Client: The target is the centromere-binding protein ParB C-terminal domain-containing protein from Nocardia, possibly just one domain of it: MGDRAERGARRPKRPADSTDILLSLPTELSERLESVIAYTYPHTGVKTKQQFIRAAILRACAEHEARFNDGDRWPAVPKPKGT

The starting binder is a nanobody, numbered sequentially along its chain: DVQLQESGGGSVQAGGSLTLSCTASGLIFILIRGGWYRQAPGKERELIATITSSDIISYKDSVQGRFIITRDNTGDNTKSTVTLQMNRLKPEDTAVYYCNTYSYNSVEETWGQGTRVTVSS

Structure prediction before any mutation:
Amino acid sequence: MGDRAERGARRPKRPADSTDILLSLPTELSERLESVIAYTYPHTGVKTKQQFIRAAILRACAEHEARFNDGDRWPAVPKPKGT
Amino acid sequence: DVQLQESGGGSVQAGGSLTLSCTASGLIFILIRGGWYRQAPGKERELIATITSSDIISYKDSVQGRFIITRDNTGDNTKSTVTLQMNRLKPEDTAVYYCNTYSYNSVEETWGQGTRVTVSS
């Protein structure tokens, strides 16, 4: 009976240390993204833009780390205030 | 959920070879990155080899040229295998070996239970 809105939603699992970003896309790219997600969902299990984008970012980071840092992560970059 | 199973560990004499396998499975699984780590007694776990979904590979210097990481490119979306061929084994390679994966439908790392490798001189 304790049905919190944690199942199958766009944010079923938000870690305490997550951040939000604002991303604008050209309309054609956004429509392409929606189509790719809809038509590949039976193969991938990915049905939200958020999940798709998180995976795409992870893939790009892993590839850069493999190419340029021997597979290791870099240290965090301090974020300047007020940039 | 993703399940990982390592296999292929065992005992071998110095100069020998072993092949480790890591099979990742789940309802739908698409590998982004596979990696092998090892932990010798009294030491920290260390990354020794990685492979990405685009076949970009890295090795720790101590295993470069002796170990070969590969992945199965012909599997379906419910299984993927990452393999570590270990050649010219040395006693210093004695450790528990762990595989680790990131998958397309989950951004969290998944770890296996480990497989023991013992190299005797």

Where does it sit?

Consultant: On a largely helical surface that includes target residues H43 and T44, the stretch from R54 to R67, and the loop from D70 to R73. All the structures and binding effects here are computed, and none is measured. Each trial is compared with the incumbent, the best design so far.

Client: What does Y104L do, in CDR3?

Consultant: Predicted affinity is about the same, so the starting design stays. Tyrosine lies against the target's T44, V46, F52, A55 and R59, while leucine reaches only T44. That broad aromatic contact appears dispensable.

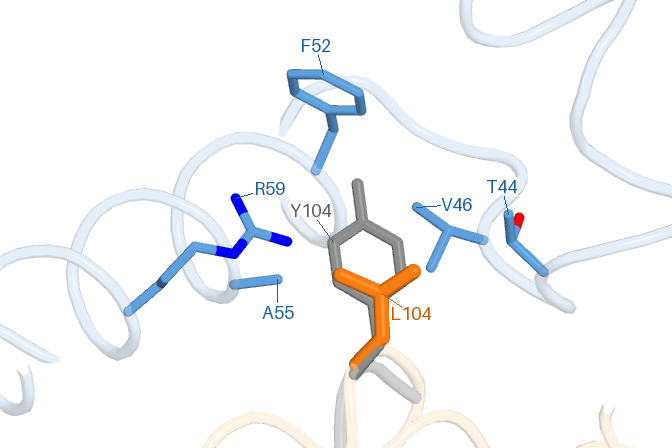
Y104L near target T44, V46, F52, A55 and R59, with the old side chain gray, the new one orange and target residues blue. Only one of the repeated predictions is pictured each time, with dashes for its possible hydrogen bonds; only those that persist from model to model count as bonds in the text.

Client: And I28F, in CDR1?

Consultant: It ranks higher and becomes the incumbent. Phenylalanine keeps isoleucine's contacts with target H43 and T44 and extends to G45. The ring probably covers more of this turn, where glycine leaves the backbone exposed.

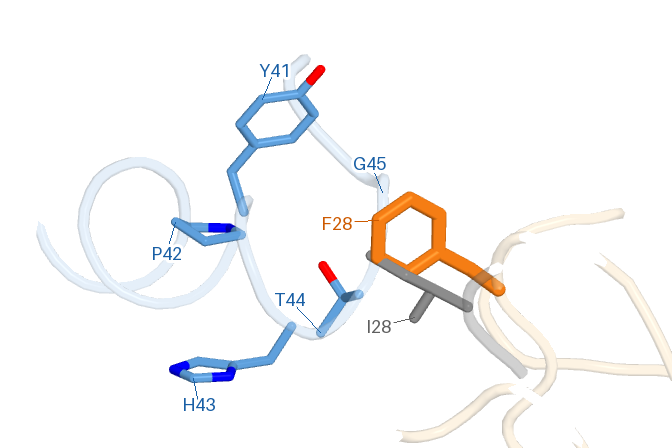
I28F beside target residues Y41 to G45.

Client: What about S54N+Y102R, in CDR2 and CDR3?

Consultant: Predicted affinity is much lower, and the variant has no reliable placement. In the incumbent, S54 hydrogen-bonds to target E63, and Y102 rests on target L58 and A62. Arginine may suit that nonpolar patch poorly, but the mutations cannot be separated.

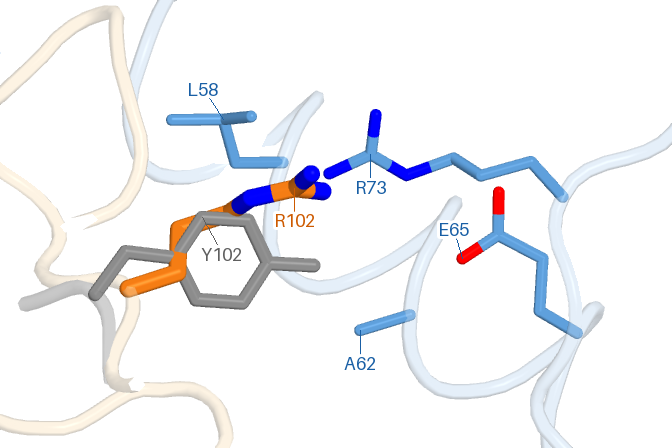
Y102R overlaid on the earlier design's pose, near target L58, A62, E65 and R73.

Client: How does Y104R+V107N fare, both in CDR3?

Consultant: The pair is computed to be strongly unfavorable, with a pose too uncertain to read. It replaces Y104, and the valine lying against target R54, with more polar side chains. A positive charge near the target's R54 and R59 is one possible cause.

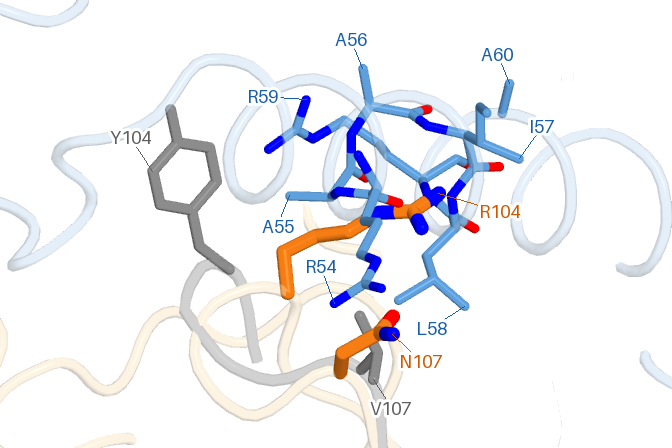
Y104R+V107N overlaid on the earlier design's pose, beside target R54 to A60.

Client: And Y102Q+S106N, also in CDR3?

Consultant: Predicted affinity is higher, and both mutations are kept. Glutamine retains target L58 but lets go of A62, and N106 makes no lasting contact where serine grazed L58. Binder V107 gains target A55, while binder R33 loses a backbone hydrogen bond to G71. These shifts neither clearly explain the gain nor show which mutation supplies it.

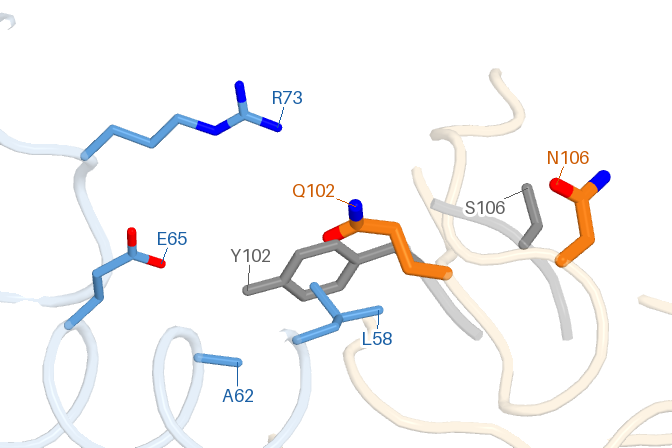
Y102Q+S106N with target L58, A62, E65 and R73.

Client: What happens with F28V?

Consultant: It ranks lower. The ring spans target P42 to G45, whereas valine touches only T44, and the binder's framework N77 loses its hydrogen bond to the H43 backbone. Valine seems too short to cover the turn.

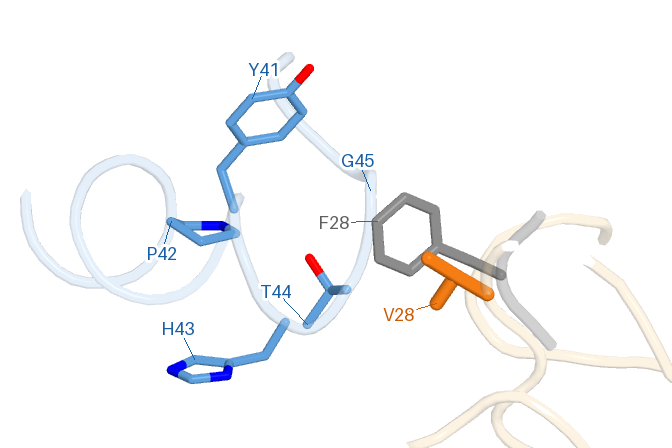
F28V beside target residues Y41 to G45.

Client: What about E109S, in CDR3?

Consultant: Predicted affinity is far lower. Glutamate forms a salt bridge with target R73, and serine offers no stable replacement. Binder V107 also leaves target R54, although binder R33 regains its bond to G71. The lost charge pairing is the likeliest cause.

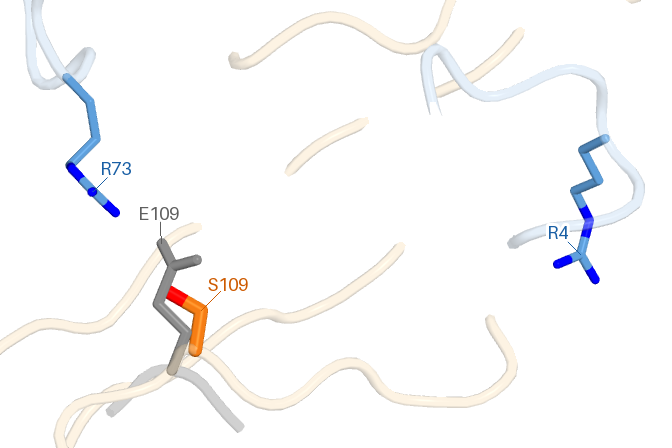
E109S with target R4 and R73.

Client: And S53D, in CDR2?

Consultant: This is computed to be favorable and joins the incumbent. Serine only brushes target R59, while aspartate lies against it and forms a salt bridge. That attraction apparently outweighs both the like charge of nearby target E63 and binder T52's lost contact with it.

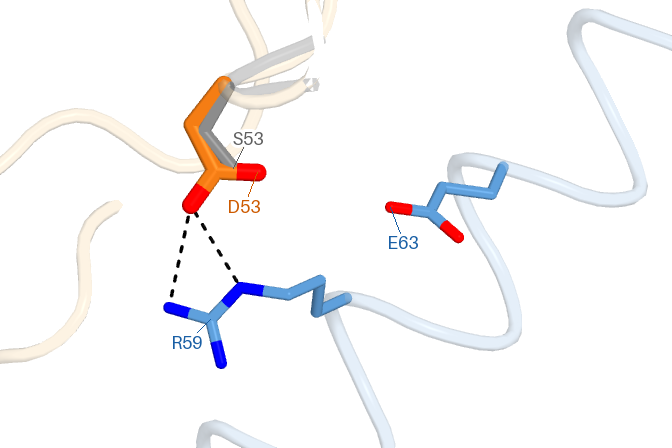
S53D with target R59 and E63.

Client: What does T52I do next door?

Consultant: The ranking is essentially level, so T52 stays. Either side chain rests on target A62. Contact with target A66 passes from binder I56 to S58, and binder S54 loses its hydrogen bond to E63 as D53 moves clear of that charge. The changes may cancel.

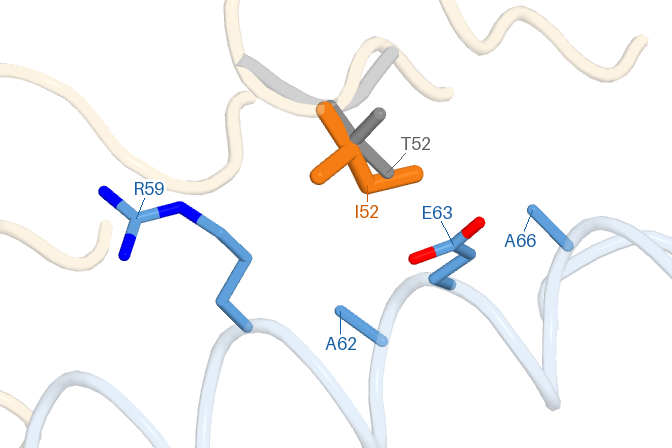
T52I with target R59, A62, E63 and A66.

Client: And I30L+T52E, in CDR1 and CDR2?

Consultant: The pair ranks far lower. Leucine keeps target T44, and glutamate keeps A62 while adding a hydrogen bond to the E63 backbone. However, binder D53 no longer packs against R59, and binder S54 loses its bond to E63. Another acid near E63 could unsettle the loop, though I30L may contribute.

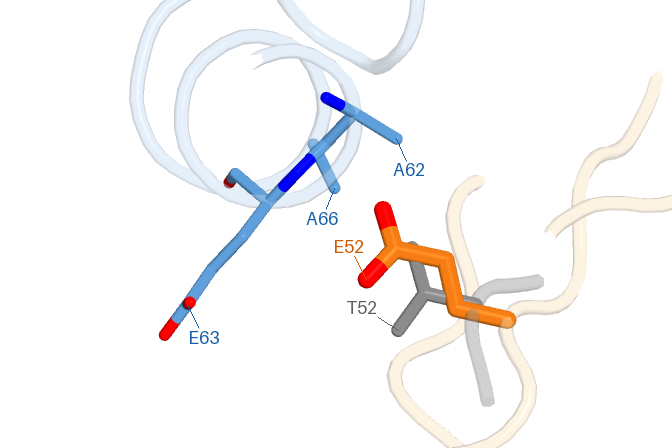
T52E with target A62, E63 and A66.

Client: How about F28S+I56Q, in the same loops?

Consultant: Predicted affinity is much lower. Serine trades the ring's packing for hydrogen bonds to the backbone of target H43 and T44, and binder N105 loses its bond to T44. Glutamine keeps only A66 of isoleucine's contacts with target E63, A66 and R67. Lost packing at either position could be responsible.

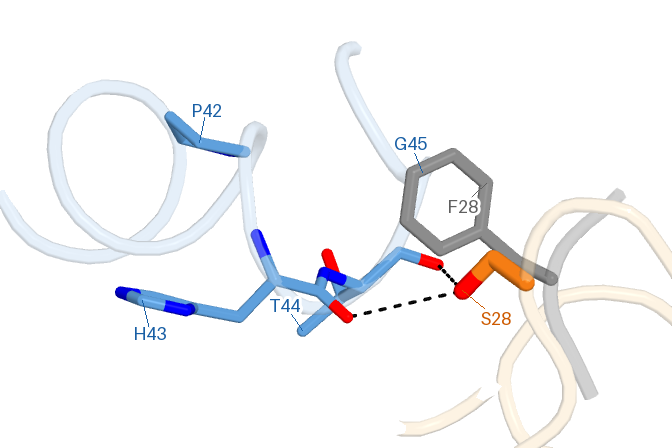
F28S beside target P42 to G45.

Client: What of S58Y+Y104W, in CDR2 and CDR3?

Consultant: Together they are computed to be unfavorable. Binder Y58 lies on target D70 and G71 but lacks serine's hydrogen bond to the A66 backbone. Tryptophan shifts from T44 and V46 toward target A56 and R59, and binder S54 gains a bond to R59. The new contacts apparently fail to repay those lost.

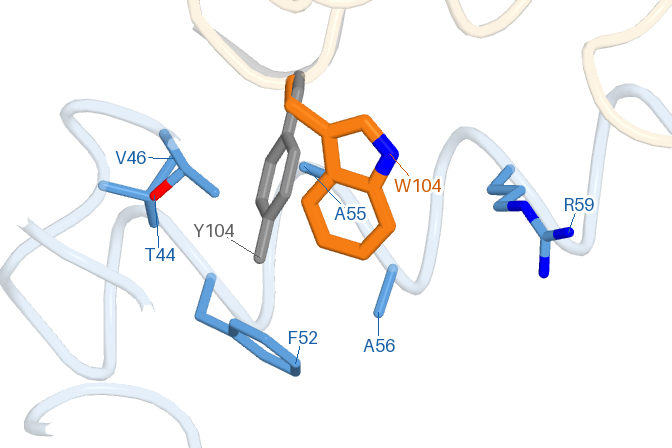
Y104W with target T44, V46, F52, A55, A56 and R59.

Client: And the binder's S54R?

Consultant: Predicted affinity is about unchanged, and serine stays. Arginine turns the hydrogen bond with target E63 into a salt bridge, but also sits near the positive target R59. Attraction and repulsion plausibly offset each other.

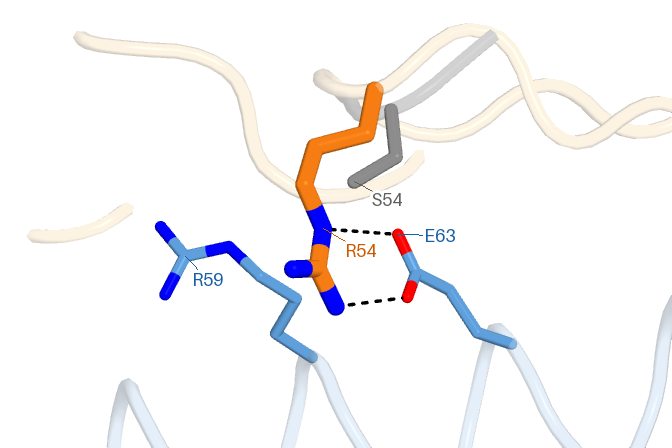
Binder S54R with target R59 and E63.

Client: What about T52V+Y104M?

Consultant: The pair ranks higher and is carried forward. Valine touches target E63 as well as A62, while methionine keeps V46 and A55 and gives up T44 and F52. Binder D53 moves clear of E63's charge, and binder S54 loses its bond there. Less repulsion might help, but T52I showed the same shift without a gain, so neither mutation can take sole credit.

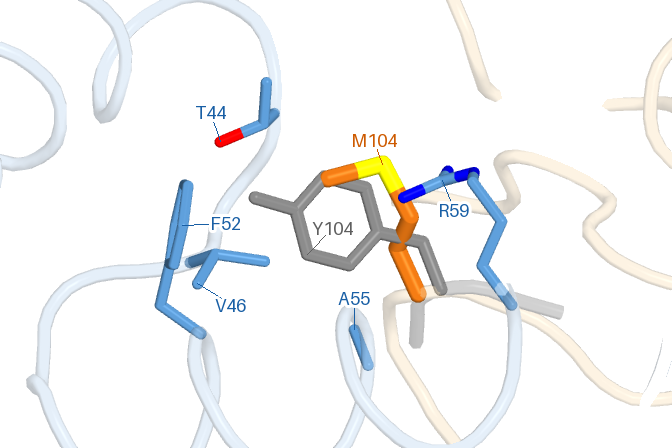
Y104M with target T44, V46, F52, A55 and R59.

Client: And F28G?

Consultant: Predicted affinity is lower. Without a side chain, the position barely reaches target H43 and T44 and loses G45, which again suggests that the ring's coverage matters.

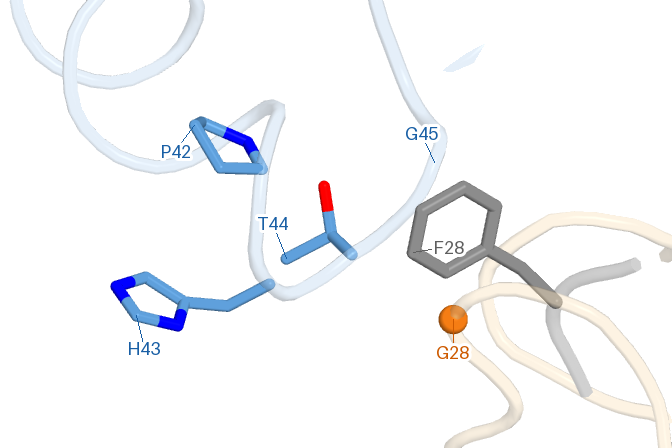
F28G beside target P42 to G45.

Client: How does F28V+E109R do?

Consultant: It ranks lower. Valine loses target H43, and arginine puts a like charge beside R73 in place of the salt bridge. Binder M104 swaps A55 for T44, and binder N105 gains a bond to the G45 backbone. F28V ranked lower alone, so the charge reversal's share is unclear, and the contacts don't settle why the drop is milder than for E109S.

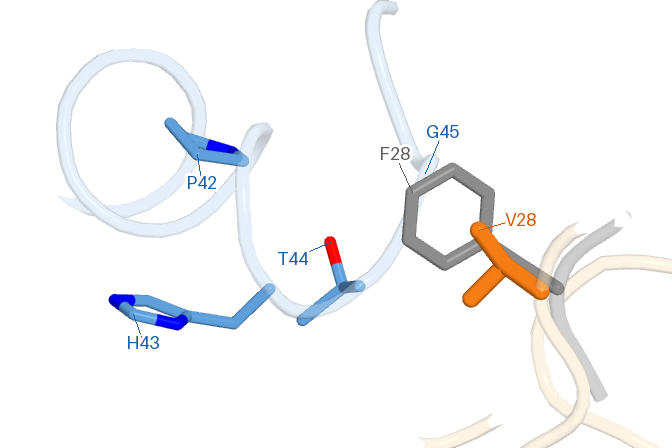
F28V with target P42, H43, T44 and G45.

Client: And F28V+I32T, both in CDR1?

Consultant: This is computed to be highly unfavorable, and no dependable pose emerges. In the incumbent, I32 sits against target A55, L58 and R59. F28V alone cost less in an earlier design, so the smaller, polar threonine probably adds to the damage.

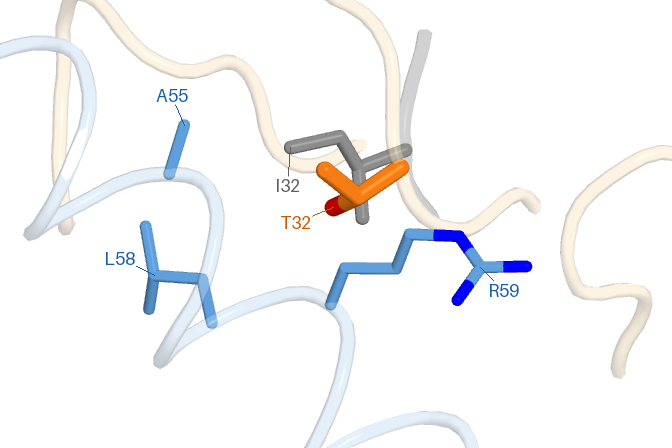
I32T with target A55, L58 and R59.

Client: What about the reversion Q102Y?

Consultant: Predicted affinity is far lower. Tyrosine keeps target L58 and adds a hydrogen bond to R73, and binder R33 bonds to the G71 backbone again, so the contacts don't explain the loss. The trial does isolate this position, showing that glutamine is favored in the present design.

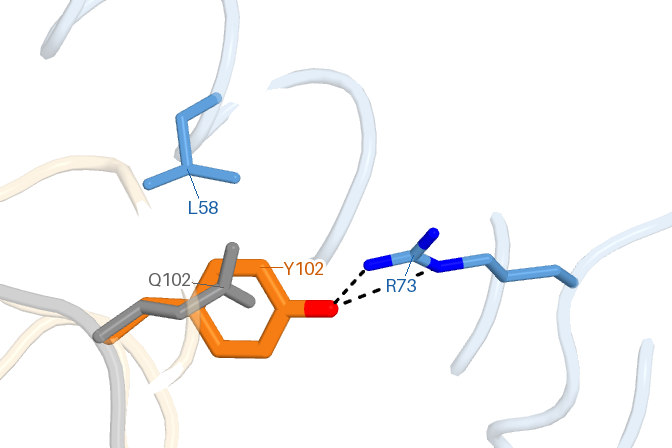
Q102Y with target L58 and R73.

Client: And I32F?

Consultant: It ranks much lower. Phenylalanine keeps target A55 and R59 but loses L58, while binder N77 and N105 lose their backbone hydrogen bonds to H43 and T44. The ring may be too bulky here, displacing neighboring loops.

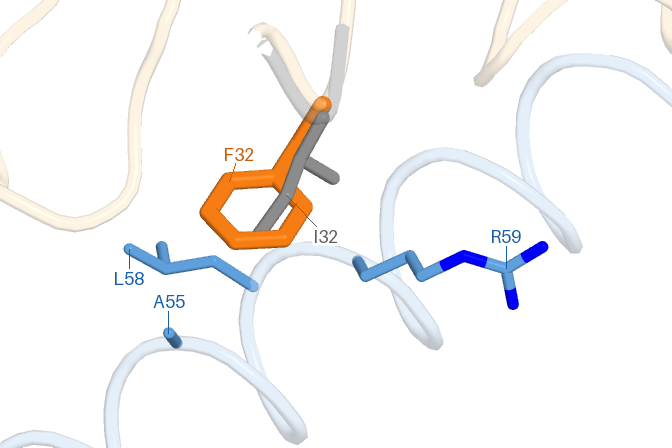
I32F with target A55, L58 and R59.

Client: Which design comes out best?

Consultant: The one carrying I28F+T52V+S53D+Y102Q+Y104M+S106N. It ranks far higher than the start and has a confidently predicted interface: DVQLQESGGGSVQAGGSLTLSCTASGLFFILIRGGWYRQAPGKERELIATIVDSDIISYKDSVQGRFIITRDNTGDNTKSTVTLQMNRLKPEDTAVYYCNTQSMNNVEETWGQGTRVTVSS

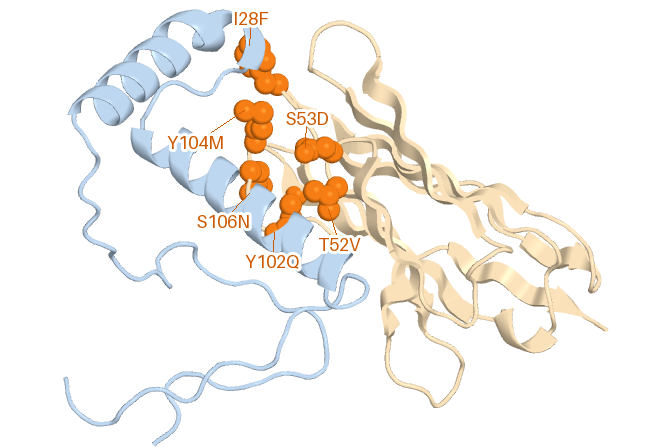
The final complex, with the target pale blue, the binder pale orange and side chains that differ from the start as orange spheres.

Client: So what does this target want from a binder?

Consultant: The predictions favor phenylalanine at binder position 28, covering the target's H43 to G45 turn, and isoleucine at 32, fitted against A55, L58 and R59. They also favor acids facing the target's arginines, D53 for R59 and E109 for R73, and glutamine over tyrosine at 102. Binder positions 52 and 104 are more tolerant, with valine and methionine favored as a pair.

Avoid shrinking 28, putting a bulky ring at 32 or removing the acid at 109. Glutamate at 52, arginine at 102 or 104, and polar replacements at 32, 56 or 107 are suspect, though they appear only in combinations. An added hydrogen bond or salt bridge does not by itself ensure higher predicted affinity, especially where the target's R59 and E63 place opposite charges close together.